# Nanobody mutants against a DUF7709 domain-containing protein

Target, a DUF7709 domain-containing protein: MTKVAGLDQLSVINQKVVGEGEVLPQVVLKDGSQVQTGTVATMLHNIELYNVGQRGQIEEELKIAIPTLVKVGLFDLFQVDEWINGTNAGRTFVGLHAKAYLQQKEQENN

Starting nanobody, numbered sequentially along the chain: QVQLQESGGGLVQAGGSLRLSCAASGSISNIEYMGWYRQAPGKQREFVAISFQTIIQYAGSVKGRFTISRDNAKNTVYLQMNSLEPEDTAVYYCNVDADYGDYWGQGTQVTVSA

All structures and binding outcomes here were predicted by computation, and none was measured in an assay.

## G101N

G101N, in the nanobody's CDR3, gave a predicted loss against the starting design. The glycine had only grazed target R55, and the asparagine found no steady partner. Elsewhere, binder Y33 lost its contact with target T92 and binder Y37 its packing with T87, although binder F47 and Y100 picked up contacts. Glycine permits backbone shapes that other residues resist, so replacing it may have disturbed the loop. The starting design remained the incumbent.

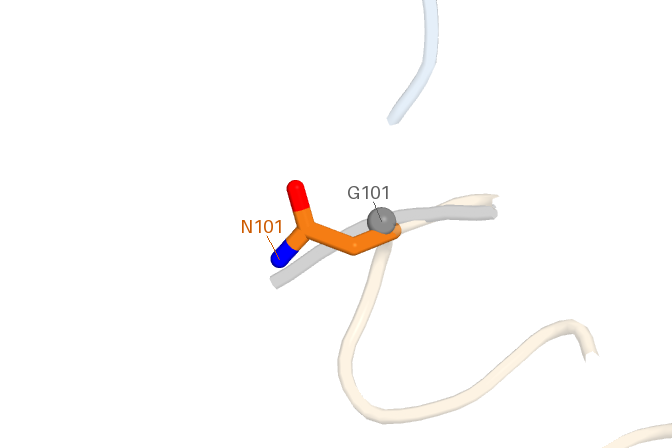
G101N with the old binder laid onto the new pose and no target residue near enough to draw; close-ups show old side chains in gray, new ones in orange and target residues in blue. Only one of the repeated predictions is pictured each time, with dashes for its possible hydrogen bonds; a bond that most other predictions lack is treated as absent in the text.

## I55T

With I55T in CDR2, the modelled interface deteriorated sharply. The isoleucine had rested against K99 and A100 on a target helix, whereas the mutant could not be placed with confidence. Threonine keeps the branched shape but is smaller and more polar, so it probably covered the alanine and the hydrocarbon stem of the lysine less well.

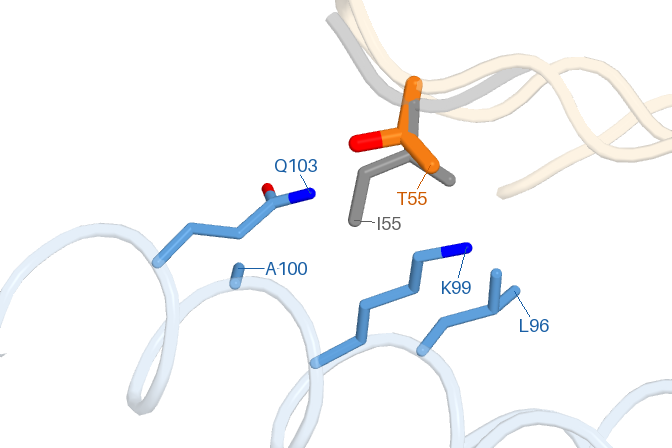
I55T beside target L96, K99, A100 and Q103.

## I50F

The CDR2 mutation I50F brought a large predicted loss. Binder I50 had nestled against target I84 and L96, and with phenylalanine no reliable pose emerged. Both side chains are hydrophobic, which suggests a problem of shape: a broad, rigid ring may not fit where the isoleucine did.

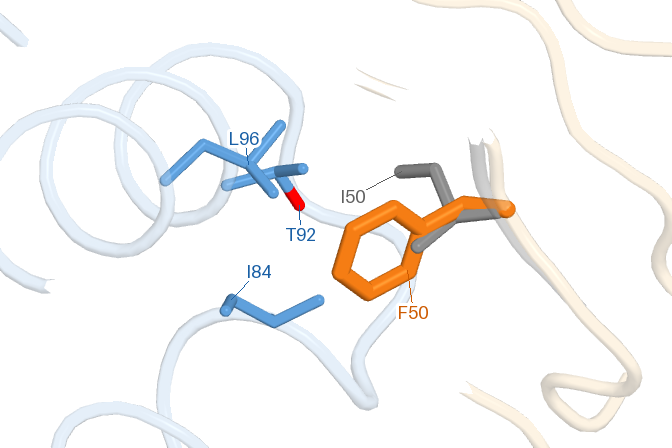
I50F laid onto the earlier design's pose, with target I84, T92 and L96.

## F52R+Y100L

Combining F52R in CDR2 with Y100L in CDR3 made the modelled interface deteriorate severely. Binder F52 had lain against target L96 and H97, while Y100 only brushed target G53 and R55. The mutant had no dependable pose. A charged arginine on a largely nonpolar patch is the likelier cause, but the two mutations were not separated.

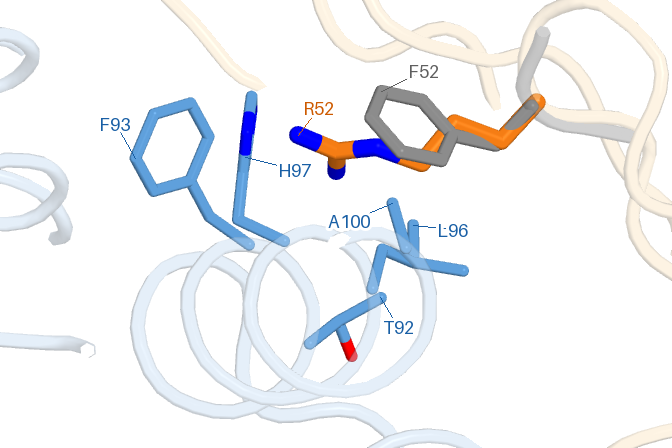
F52R laid onto the earlier design's pose, near target F93, L96 and H97.

## G101T

G101T in CDR3 produced a predicted loss. Like asparagine, threonine made no lasting target contact. Binder D97 lost its salt bridge to target R55, and binder E32 and Y33 came away from target F93 and T92, respectively. New packing by binder F47 and Y100 evidently did not compensate. This again suggested that glycine served the shape of the loop.

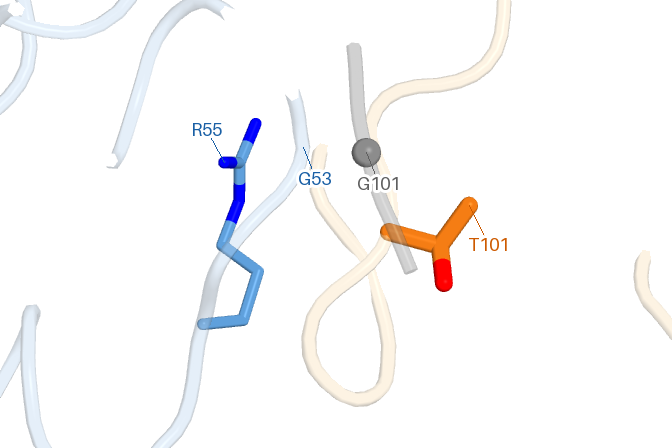
G101T with target G53 and R55.

## Y33R

Y33R in CDR1 yielded a predicted gain and became the incumbent. The tyrosine had hydrogen-bonded to the backbone of target A89 and leaned on T92 and L96, of which arginine kept only L96. Neighbouring binder E32 lost its packing with target F93 and its hydrogen bond to H97, but also left the like-charged E59. Relief of that repulsion may have helped, though the contacts, mostly losses, do not explain the result well.

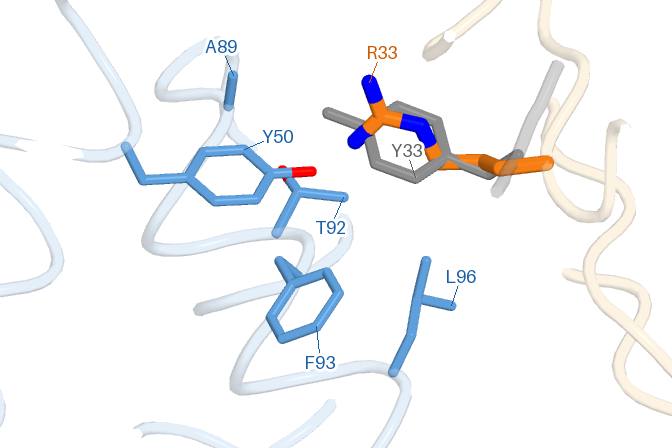
Y33R among target A89, T92, F93 and L96.

## G101R+D102N

The modelled interface deteriorated when G101R+D102N was introduced into CDR3. In the incumbent, binder D102 formed a salt bridge with target R55. Neutral asparagine barely reached that residue, and the new R101 lay at its fringe with the same charge. Binder R33 also left target L96, and binder E32 returned toward target E59. The broken bridge and the replaced glycine were both plausible causes.

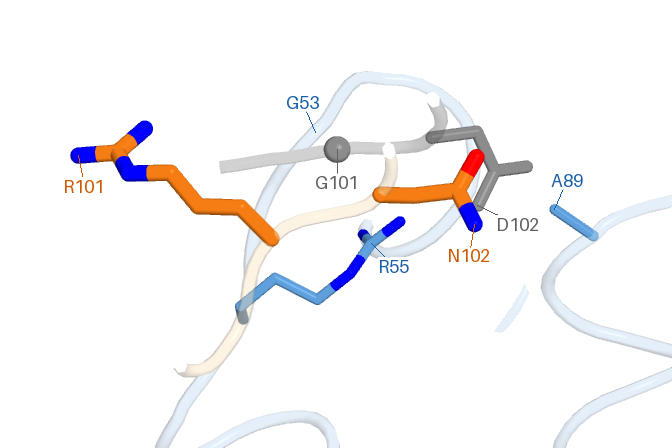
G101R+D102N near target G53, R55 and A89.

## Q57D

For Q57D in CDR2, the predicted loss was large. The glutamine had hydrogen-bonded to target N85 and K99 while lying against D81 and I84. Aspartate formed a salt bridge with K99, but gave up the N85 bond and the I84 packing and put a negative charge beside D81. With opposite target charges flanking this position, attraction to one apparently came with repulsion from the other.

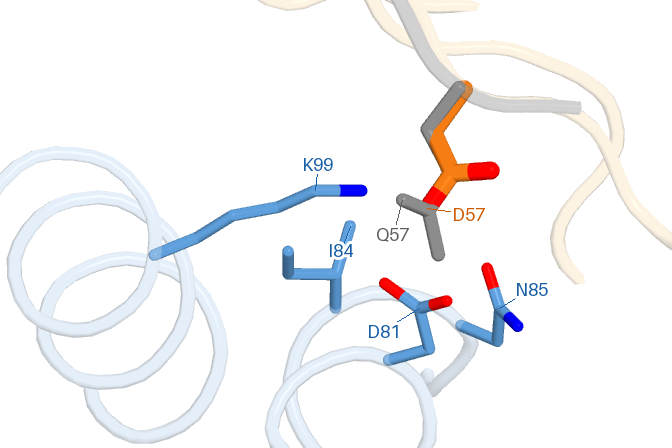
Q57D among target D81, I84, N85 and K99.

## F52I+I55Q

The CDR2 pair F52I+I55Q caused a steep predicted loss. No trustworthy pose remained to replace the contacts of binder F52 with target L96 and H97, or of binder I55 with K99 and A100. One mutation removed an aromatic ring and the other made a hydrophobic side chain polar. The latter echoed I55T, but either could have been responsible.

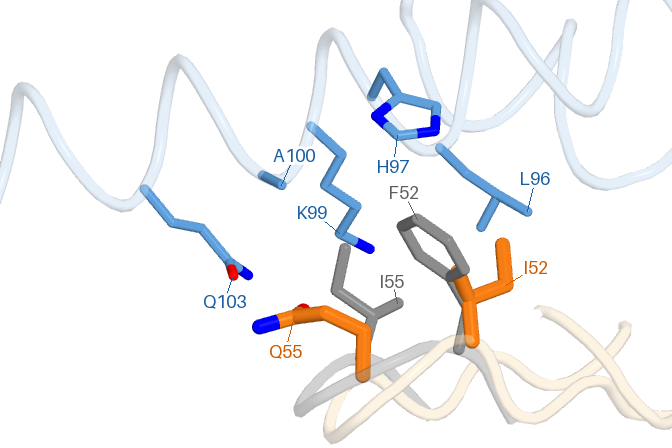
F52I+I55Q laid onto the earlier design's pose, with target L96, H97, K99 and A100.

## Q57V

Under Q57V in CDR2, the modelled interface deteriorated greatly. Valine touched target I84 and K99, but its side chain could not make the hydrogen bonds that glutamine had made to N85 and K99. Binder I55 gained contact with target Q103, while binder Y37 lost target T87. Packing alone seemed insufficient at this polar site.

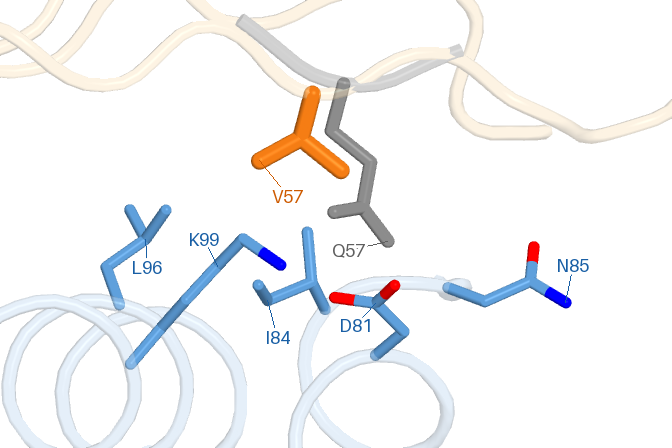
Q57V with target D81, I84, N85 and K99.

## D97K+Y100S

D97K+Y100S, both in CDR3, gave a predicted gain, and this mutant took over as incumbent. Binder D97 had hydrogen-bonded to target Y50 and bridged to R55, but sat close to the like-charged E59. Lysine gave up those bonds and turned the repulsion into a salt bridge with E59, while binder D102 still paired with R55. Binder S100 made no steady contact, where the tyrosine had made only marginal ones.

The gain came even though binder R33 lost its packing with target L96 and binder E32 again approached E59. The charge reversal is the natural explanation, although the serine may have contributed.

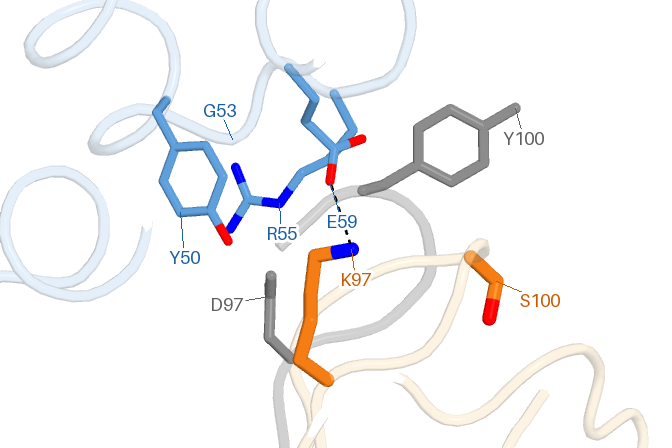
D97K+Y100S near target Y50, G53, R55 and E59.

## R33V+D102Y

A predicted loss followed R33V in CDR1 together with D102Y in CDR3. Valine settled against target L96, which the arginine now only skimmed. Tyrosine reached target A89 but forfeited the aspartate's salt bridge to R55, and binder Q57 lost a hydrogen bond to target D81. As with G101R+D102N, removing the acid at 102 accompanied a loss, though neither mutant isolated it.

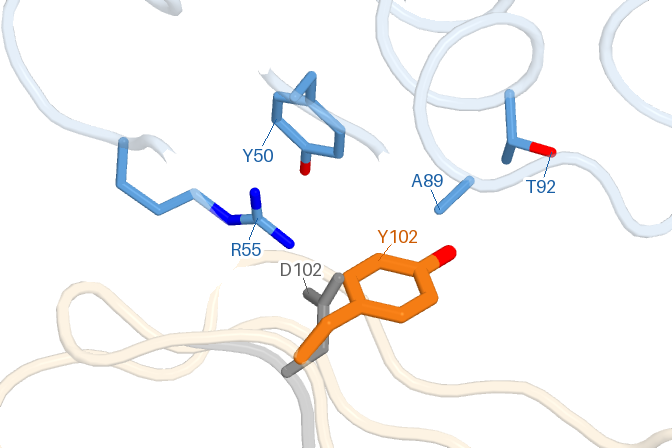
D102Y with target Y50, R55, A89 and T92.

## F52R+I55T

With F52R+I55T in CDR2, the modelled interface deteriorated drastically. The binder gave up the hydrophobic side chains that had covered target L96, H97, K99 and A100, and its placement became uncertain. I55T had done as much alone in the starting design, so this mutant said little more about F52R.

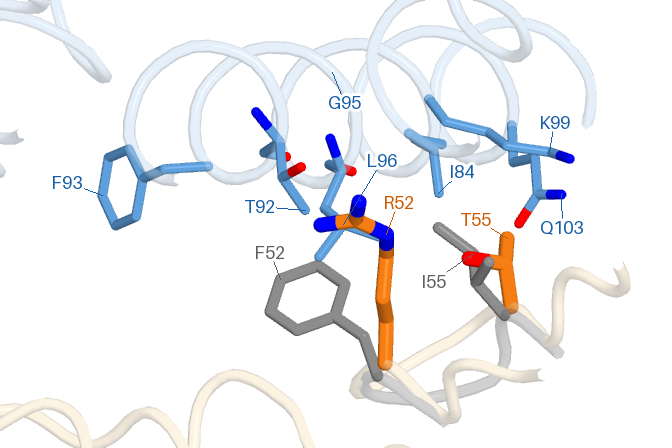
F52R+I55T laid onto the earlier design's pose, near target F93, L96, K99 and Q103.

## R33Y+Q53E

R33Y in CDR1 and Q53E in CDR2 together improved the modelled interface, making a new incumbent. The restored tyrosine lay against target F93 and L96, where arginine had been only loosely engaged. Binder K97 also gained packing with F93, while binder Q57 lost its hydrogen bond to target D81. Binder position 53 barely reached target A100 with either side chain.

Better coverage of F93 may explain the gain, but Q53E was not tested alone. Since the opposite mutation, Y33R, had helped earlier, the preference at 33 may depend on its surroundings, which now included K97.

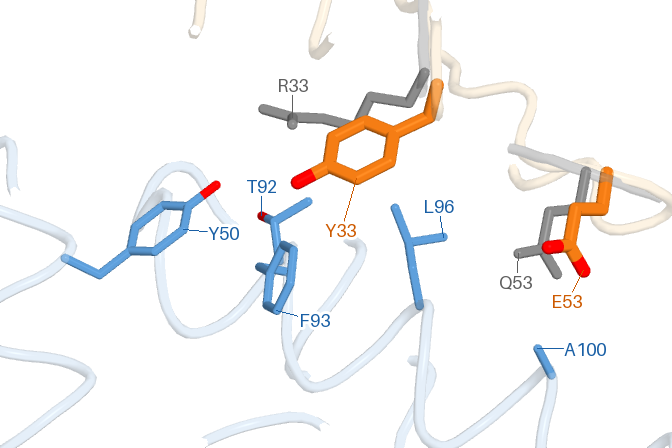
R33Y+Q53E with target T92, F93, L96 and A100.

## E32N+K97R

Pairing E32N in CDR1 with K97R in CDR3 led to a heavy predicted loss. Asparagine removed the binder's like charge beside target E59, leaving only faint contact. Arginine hydrogen-bonded to target Y50, but lacked the lysine's salt bridge to E59 and lay near the positive R55. Both it and binder Y33 lost their packing with target F93. Positive charge at 97 may help only when it reaches E59, although E32N could share the blame.

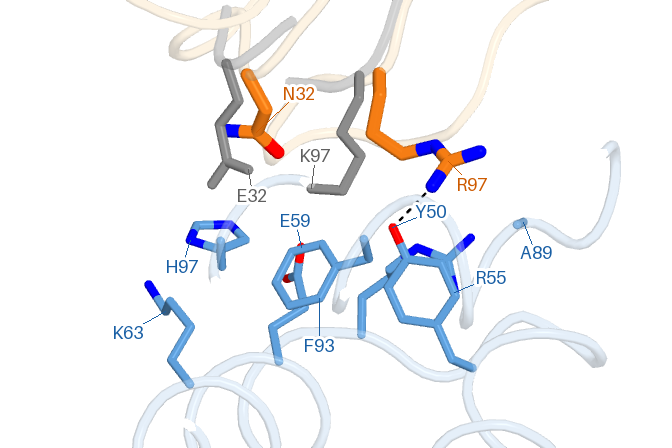
E32N+K97R near target Y50, R55, E59 and F93.

## Q57N

Shortening the CDR2 amide through Q57N gave a predicted gain, and the mutant became the incumbent. Asparagine retained the hydrogen bonds to target N85 and K99 and the packing with I84, and turned the contact with D81 into a hydrogen bond. The backbone of binder Y58 also bonded to N85, and binder F47 met target G86.

A neutral amide can both donate and accept hydrogen bonds, which side chains of aspartate and valine cannot. The shorter amide probably also let this strand settle closer to the target.

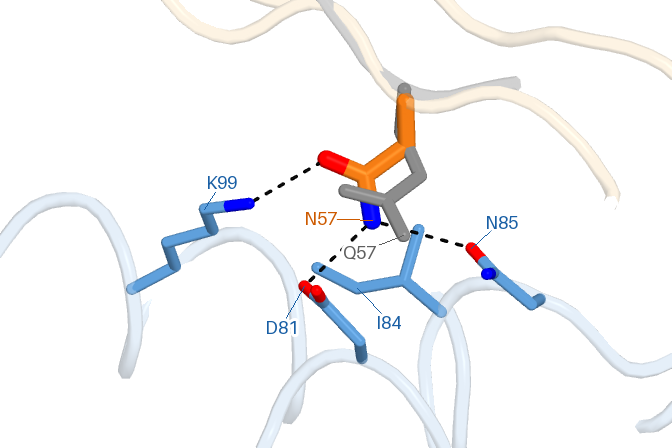
Q57N among target D81, I84, N85 and K99.

## E32D+N57V

E32D in CDR1 with N57V in CDR2 resulted in a large predicted loss. Binder D32 had no steady contact, and valine exchanged the hydrogen bonds to target D81, N85 and K99 for packing with K99 and A100. The pose shifted: framework residues Y37 and F47 left target T87, N85 and G86, with both moving to I84 and F47 also to D81. Given the Q57V result, losing the amide was the likelier cause.

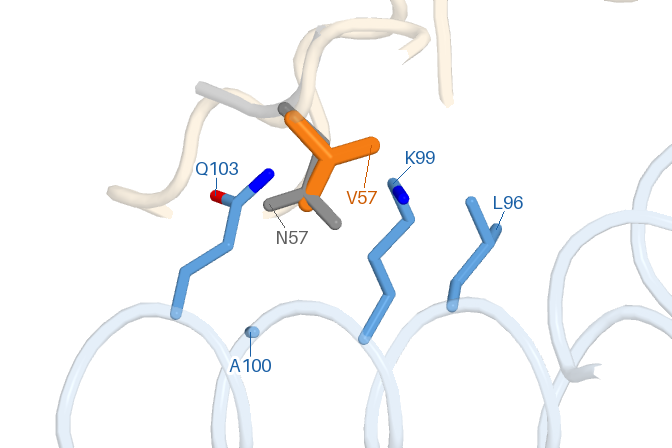
N57V with the old binder laid onto the new pose, near target L96, K99, A100 and Q103.

## The resulting design

The best design was the Q57N incumbent: QVQLQESGGGLVQAGGSLRLSCAASGSISNIEYMGWYRQAPGKQREFVAISFETIINYAGSVKGRFTISRDNAKNTVYLQMNSLEPEDTAVYYCNVKADSGDYWGQGTQVTVSA

It carried Q53E, Q57N, D97K and Y100S, with position 33 back at tyrosine. Its modelled interface was confidently placed and greatly improved over the start.

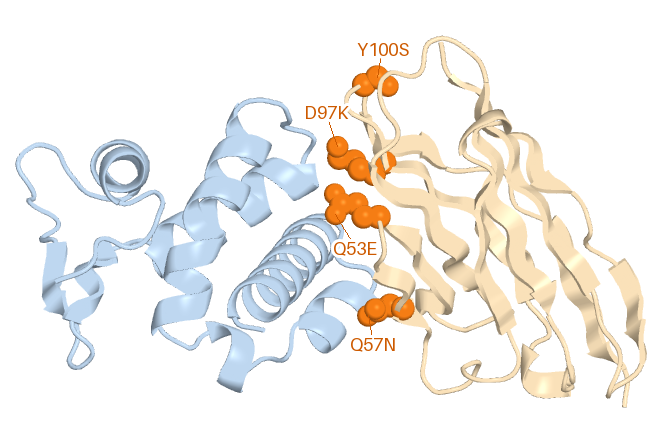
The final complex, with the target in pale blue, the binder in pale orange and side chains that differ from the start as orange spheres.

## What this target wants

The predictions favored hydrophobic cover for the target helix running from F93 to A100: binder I50 on L96, F52 on L96 and H97, and I55 on K99 and A100, joined in the final design by Y33 on F93 and L96. Framework Y37 and F47, never mutated, covered target N85 to T87. Among target D81, N85 and K99, the favored residue at binder 57 was a neutral amide, preferably asparagine. In CDR3, the better models paired binder K97 with target E59 and binder D102 with target R55, though these preferences came from double mutants.

The predictions argued against a bulky ring at binder 50, polar residues at 55, an acid or valine at 57, and replacement of G101. Mutants that replaced F52 or D102, or put arginine at 97, also fared poorly, always alongside another mutation. Binder E32 stayed near the like-charged target E59, yet both mutants that changed it were predicted losses, so removing an apparent repulsion did not by itself guarantee a better model.